The target was a C_GCAxxG_C_C family protein from Eubacteriales.

Target sequence: MESRIEQAIARHHKGYNCAQAIVCTYADLFGVDEQTAYKMSEAFGFGMGMMEVCGALTGGLMLAGLQNSAGVETPGSTKATTYKIDRTLGEAFSKATGSLLCSELKGRDTGTMLCSCDDCIRHAARIIEEKLLADAQ

Starting binder: GFNGFYEQFGPSDAFEFAIYLFLEYGEDNPELAESVRYVEENFASMSSEEKKKNSLQLIRRTLKAAQ

Structure prediction before any mutation:
């Protein structure tokens, strides 16, 4: 499967936030229309609007849920495996970018940027493709 | 505040930070609110230079108003 990293960057440059760029770029693989993906992910941009957890990562976690969850028929049956995937993705993202947190990535308190928004999206998209989508592609 | 670190931001980062600061400090200022709305409504049509310049201006105005 061809990489979509540059498609995610293109969406971001149109005005999608980091979470929207990630989720919308891969939404079709899970049968989710882009309008729904766009609206659903909007609240997660710029660290959930609070400079907390990075939107590129939380966008990836939404995709992890879409792929791994068994859905409404068996409530709770896939929590442990989904949370394990969250940990795998978060660890890889933090290792690549330097943090999980928007405030740290942008250097709000230190004055030193660890990772630009574009680079955070590139790392998140690469990690998603390598660790989440590799078997489905 | 923030020692000018945000001037290194790319256009999208700068605008996201401008929104964040507006929500932290600027919501009670109608001129700032109108300026944020203008940049939001026109962001897609702005060049990268325009995006960054407008966003940095919003950041600086909001920080000055918060003093």
């Amino acid at each position: 499967m061809e990489s979509r990293i540059e498609q995610a960057i293109a969406r971001h440059h149109k005005g999608y936030n980091c979470a929207q760029a990630i989720v919308c770029t891969y939404a079709d693989l899970f049968g989710v229309d882009e309008q729904t993906a766009y609206k659903m992910s909007e609240a997660f941009g710029f660290g959930m609007g609070m400079m907390e957890v990075c939107g590129a990562l939380t966008g990836g976690l939404m995709l992890a849920g879409l792929q791994n969850s068994a859905g409404v028929e068996t409530p709770g049956s896939t929590k442990a495996t989904t949370y394990k995937i969250d940990r795998t993705l978060g660890e890889a993202f933090s290792k690549a970018t330097g943090s999980l947190l928007c405030s740290e990535l942008k250097g709000r308190d230190t004055g030193t940027m660890l990772c630009s928004c574009d680079d955070c999206i590139r790392h998140a998209a690469r990690i998603i493709e390598e660790k989440l989508l590799a078997d489905a592609q | 505040g923030f020692n000018g670190f945000y001037e290194q931001f790319g256009p999208s980062d700068a605008f996201e930070f401008a929104i964040y600061l507006f929500l932290e400090y600027g919501e009670d200022n109608p001129e700032l609110a109108e300026s944020v709305r203008y940049v939001e409504e026109n962001f897609a049509s702005m060049s990268s230079e325009e995006k960054k310049k407008n966003s940095l201006q919003l950041i600086r105005r909001t920080l000055k108003a918060a003093q």

All structures, and all verdicts on whether a mutation helped, hurt or preserved binding, were computed rather than measured.

## Trial 1: Y20R

Y20R, in the binder's first helix, was predicted to impair binding. The tyrosine had rested against target F46, M50 and M51 and hydrogen-bonded to target R108, whereas the arginine variant could not be placed reliably. A positive charge probably suited neither that nonpolar patch nor the neighbouring arginine.

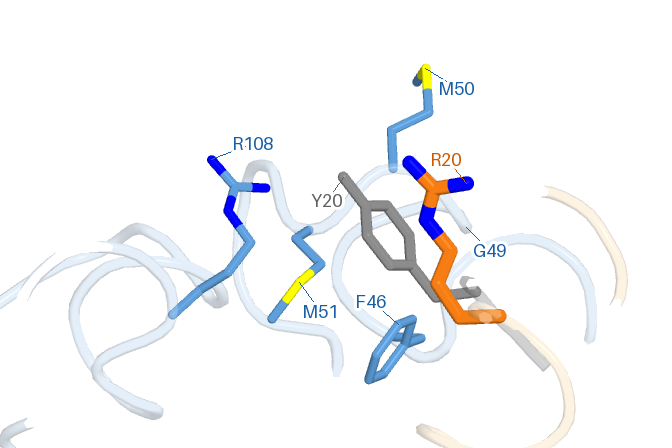
Y20R, with the old side chain gray, the new one orange, and target F46, M50, M51 and R108 blue. Dashes in these pictures mark polar contacts in a single prediction; the text counts only contacts that most of the models share.

## Trial 2: S12T

S12T, earlier in the same helix, was superior by the score and was kept. Serine had only grazed target H12; threonine hydrogen-bonded to its backbone and packed against both it and target G15. The added methyl group may have improved the fit, although binder D13 now lay near the like-charged target D118.

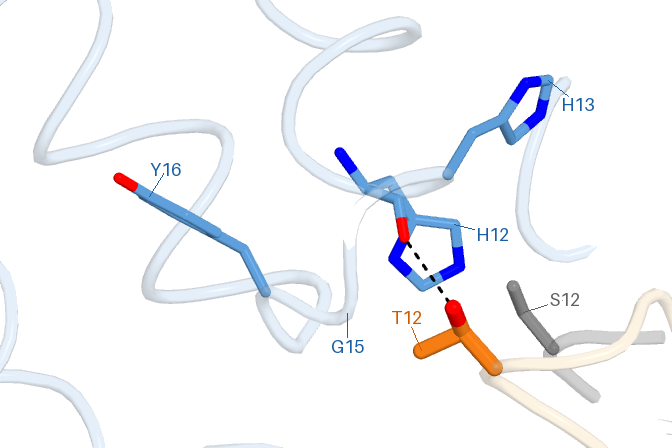
S12T beside target H12, H13, G15 and Y16.

## Trial 3: D13I

The first-helix mutation D13I scored as inferior to the best design so far. Isoleucine preserved the packing against target H12 and C117 and removed the charge near D118, but lost the hydrogen bond to H12. That bond may have outweighed the repulsion.

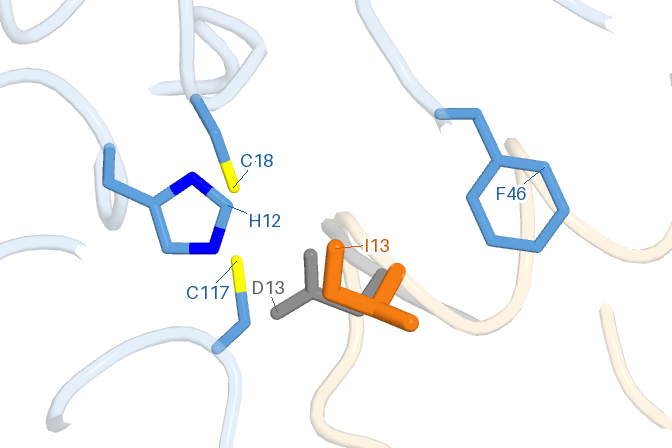
D13I among target H12, C18, F46 and C117.

## Trial 4: N3V

With N3V, in the binder's opening loop, predicted binding was essentially unchanged. Asparagine had merely brushed target T110 and G111, and valine found no lasting contact, so little seemed to be at stake. Binder N3 stayed.

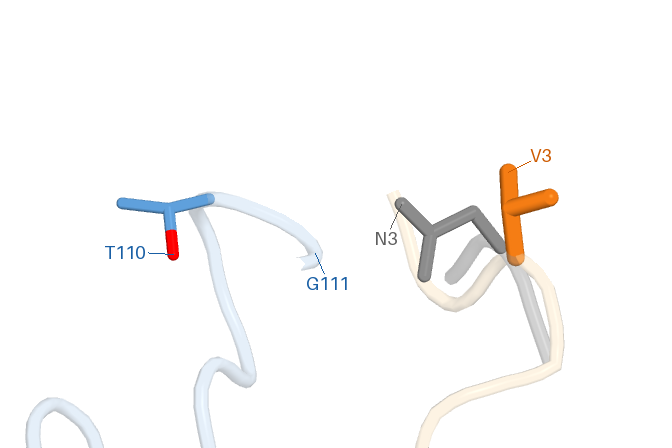
N3V near target T110 and G111.

## Trial 5: F9I

F9I, further along that loop, scored about level and was not adopted. Phenylalanine had lain against target K106 and M113, while isoleucine scarcely reached M113. Binder N3 may have compensated, gaining contact with target G111 and a hydrogen bond to the backbone of target D109.

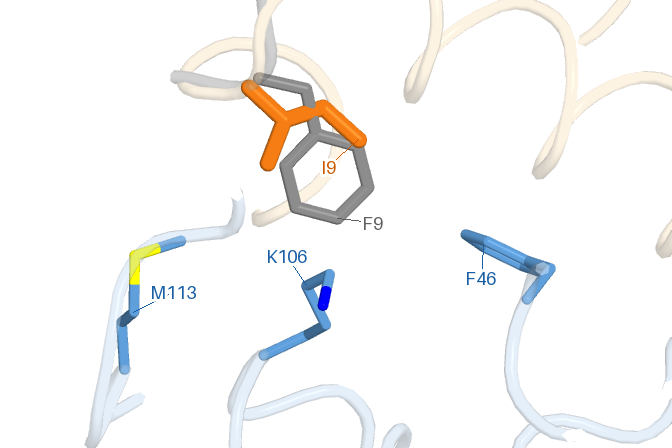
F9I with target F46, K106 and M113.

## Trial 6: N3E

N3E made no appreciable difference to the score and was set aside. Like valine, glutamate gave up the faint contact with target T110 and G111, and its negative charge found no steady partner.

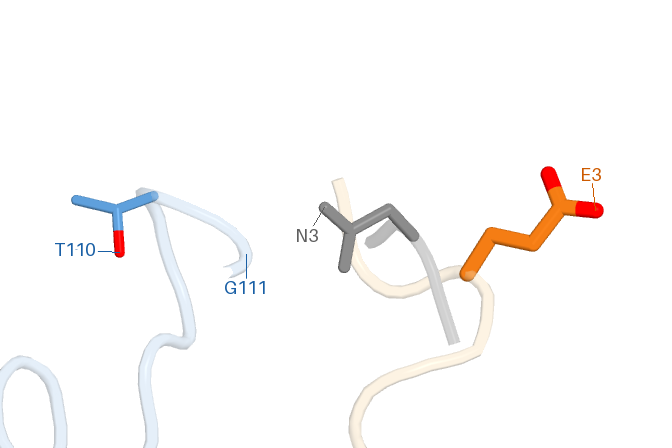
N3E beside target T110 and G111.

## Trial 7: Q8F

The loop mutation Q8F was predicted to be neutral and was not kept. Glutamine had leaned on target M113, but the phenylalanine made no consistent contact. The original interaction therefore appeared dispensable.

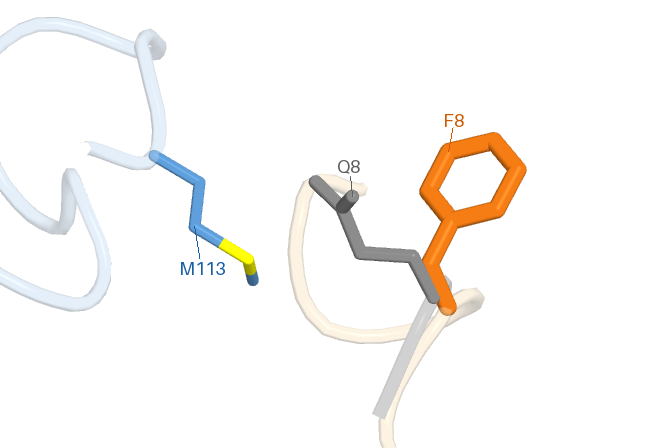
Q8F near target M113.

## Trial 8: E27G and N54I

Together, E27G in a binder loop and N54I in the third helix roughly matched the best design so far, and neither was carried forward. Neither position engaged the target steadily before or after, which fitted the unchanged score.

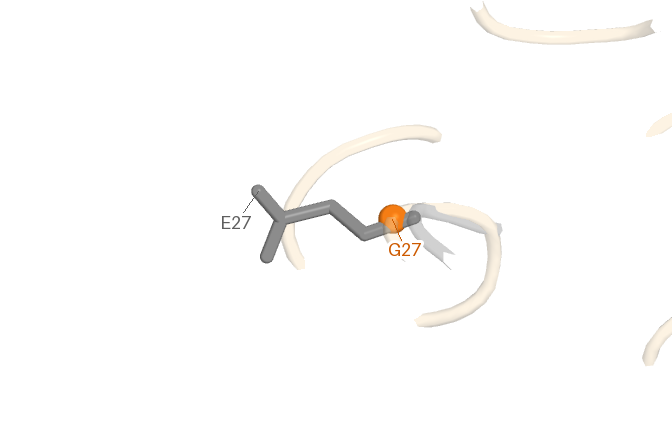
E27G, with no target residue near enough to be shown.

## Trial 9: D13E

D13E was predicted to improve binding and joined S12T in the design. Glutamate stopped packing against target H12 but kept the hydrogen bond to it and the contact with C117. Its charge no longer sat close to target D118, and binder E16 gained contact with target N17. The longer side chain plausibly eased repulsion while retaining the bond that isoleucine could not make.

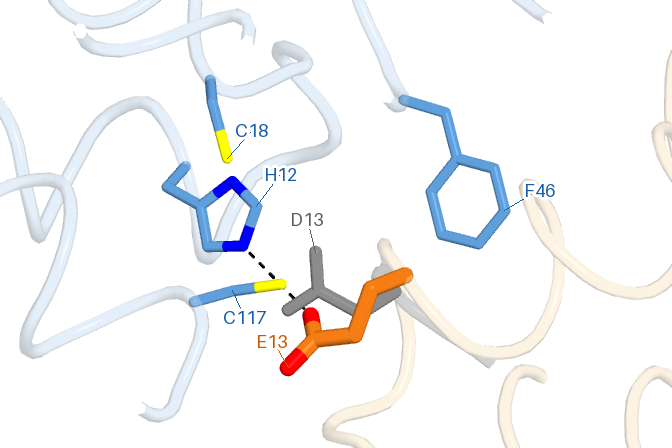
D13E among target H12, C18, F46 and C117.

## Trial 10: F9N

F9N was inferior by the score. Packing against target K106 and M113 dwindled to a light touch on M113, and binder E13 came near target D118, although binder F5 gained contact with target M51. Since isoleucine had lost similar contacts without penalty, nonpolar character may have mattered here.

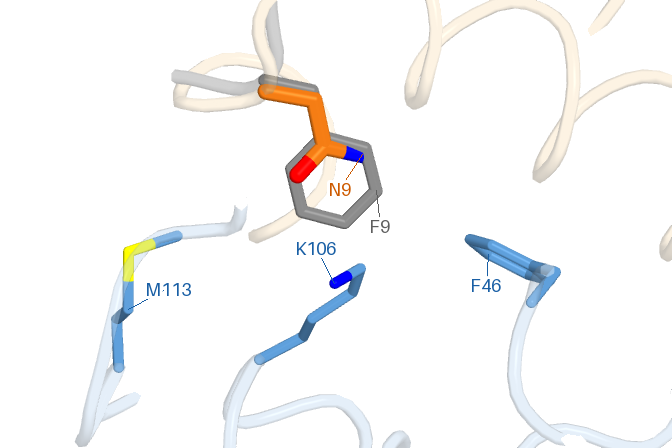
F9N with target F46, K106 and M113.

## Trial 11: Q8R

Q8R left predicted binding much as it was, and glutamine was retained. Arginine lay against target M113 just as glutamine had, and the added charge brought no evident benefit.

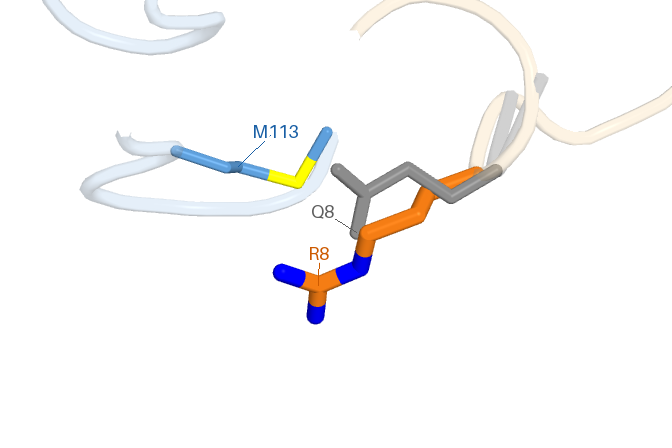
Q8R beside target M113.

## Trial 12: F9P

For F9P, the prediction was impaired binding. Proline held neither target K106 nor M113, and binder Q8 also lost its contact with M113. Though nonpolar, proline is short and restricts the backbone, so it may have drawn the loop away from this surface.

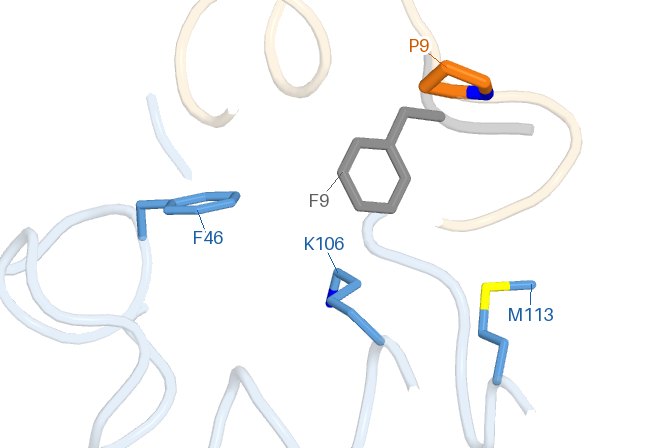
F9P with target F46, K106 and M113.

## Trial 13: F5L

F5L, in the opening loop, scored on a par with the best design so far and was not taken up. Leucine kept target G107 but exchanged K106 and R108 for G111 and T112. Binder T12 gained a hydrogen bond to the target G15 backbone, while binder Q8 left target M113 and binder E13 approached target D118. Gains and losses may have cancelled.

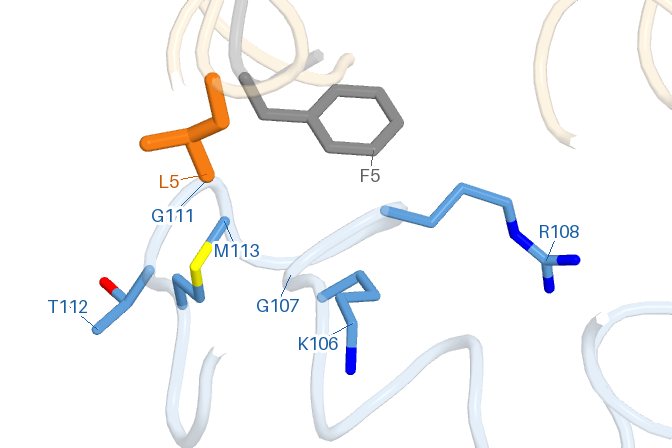
F5L alongside target K106, G107, R108, G111 and T112.

## Trial 14: T12N

By the score, T12N was inferior. Asparagine still hydrogen-bonded to the backbone of target H12 but lost threonine's packing against H12 and G15. Binder E16 also parted from target N17, and binder E13 neared target D118. Together with the serine result, this suggested that threonine's close fit mattered beyond its hydrogen bond.

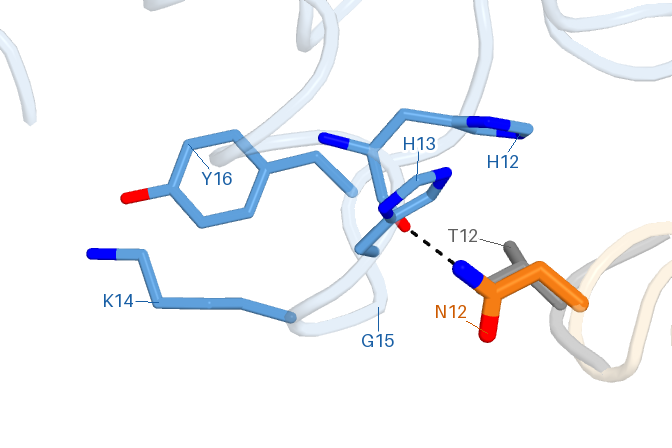
T12N beside target H12, H13, K14 and G15.

## Trial 15: G10S

G10S, in the loop just before the first helix, was predicted to impair binding. Glycine had made no stable contact, yet serine hydrogen-bonded to target H12, and binder E13 gained packing and a salt bridge with target K106. These contacts did not explain the result; perhaps the loop needed glycine's backbone freedom.

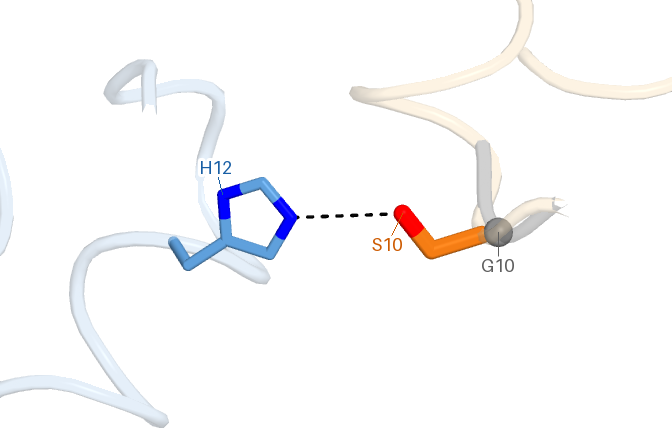
G10S near target H12.

## Trial 16: K51R

K51R, in the third helix, scored as superior and was carried forward. Lysine had only skimmed target H13 and K14, whereas arginine hydrogen-bonded to the K14 backbone. With the charge unchanged, arginine's longer reach and additional hydrogen-bond donors were the likely advantage.

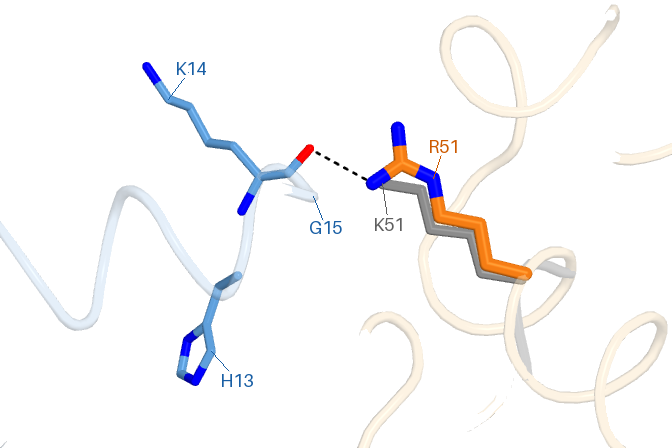
K51R with target H13, K14 and G15.

## Trial 17: F2Q and F5I

The paired loop mutations F2Q and F5I were predicted to improve binding, and both were kept. Binder position 2 lost its contact with target R108, while position 5 shifted from target K106, G107 and R108 to G111 and M113. Binder N3 settled against target G111 and binder F17 against target R108, while binder Q8 left M113. The loop may have found a better seat, but neither mutation was tested alone, so neither could take the credit.

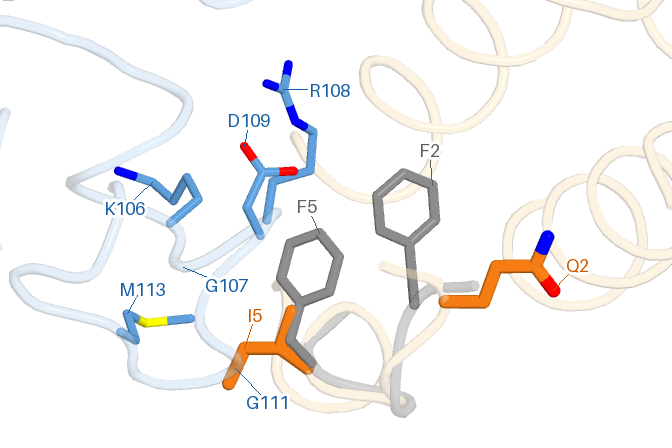
F5I and F2Q alongside target K106, G107, R108, G111 and M113.

## Trial 18: Y20R

Repeated on the best design so far, Y20R was far inferior by the score. Tyrosine had still been packed against target F46, M50 and M51 and hydrogen-bonded to R108, and arginine again yielded no dependable placement. The accumulated mutations had apparently not reduced the reliance on this aromatic residue.

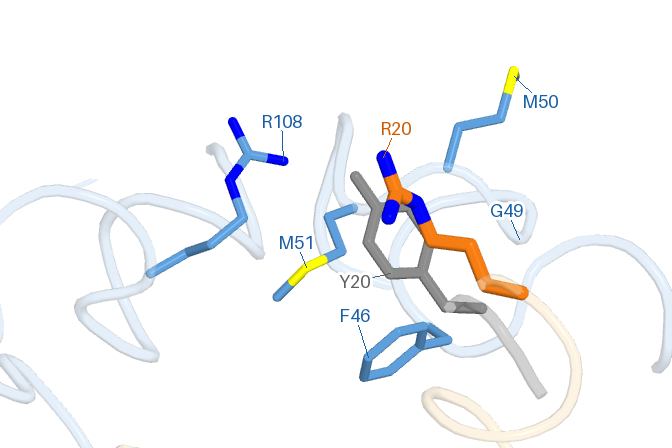
Y20R among target F46, M50, M51 and R108.

## The resulting design

The best design overall carried F2Q, F5I, S12T, D13E and K51R. It was far superior to the start by the score, and its interface was predicted with confidence.

Final binder: GQNGIYEQFGPTEAFEFAIYLFLEYGEDNPELAESVRYVEENFASMSSEERKKNSLQLIRRTLKAAQ

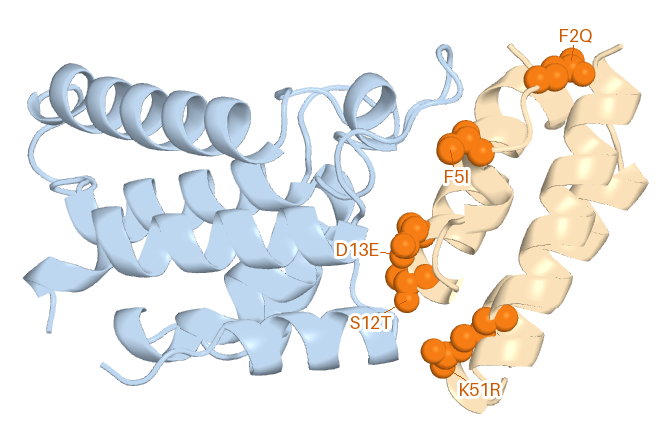
The final complex, with the target pale blue, the binder pale orange and the side chains that differ from the start as orange spheres.

## What the target wants from a binder

The predictions favored an aromatic core on the first helix, with binder F17 and Y20 covering target F46 and M51, and Y20 also reaching M50 and hydrogen-bonding to R108. Binder E16 lay alongside, on target N17 and F46, though neither E16 nor F17 was varied.

Around target H12 to G15, they favored polar side chains of the right shape and length: threonine at binder position 12 to pack and bond, glutamate at 13 to bond to target H12 while clearing D118, and arginine at 51 to reach the target K14 backbone.

In the opening loop, they favored phenylalanine at binder position 9 against target K106 and M113, with isoleucine tolerated, and glycine at 10. Isoleucine at 5, against target G111 and M113, did well in combination with glutamine at 2. The mutations tried at binder positions 3, 8, 27 and 54 made little difference.

The choices predicted to impair binding were arginine at binder position 20 above all, along with asparagine or proline at 9, serine at 10, asparagine at 12 and isoleucine at 13.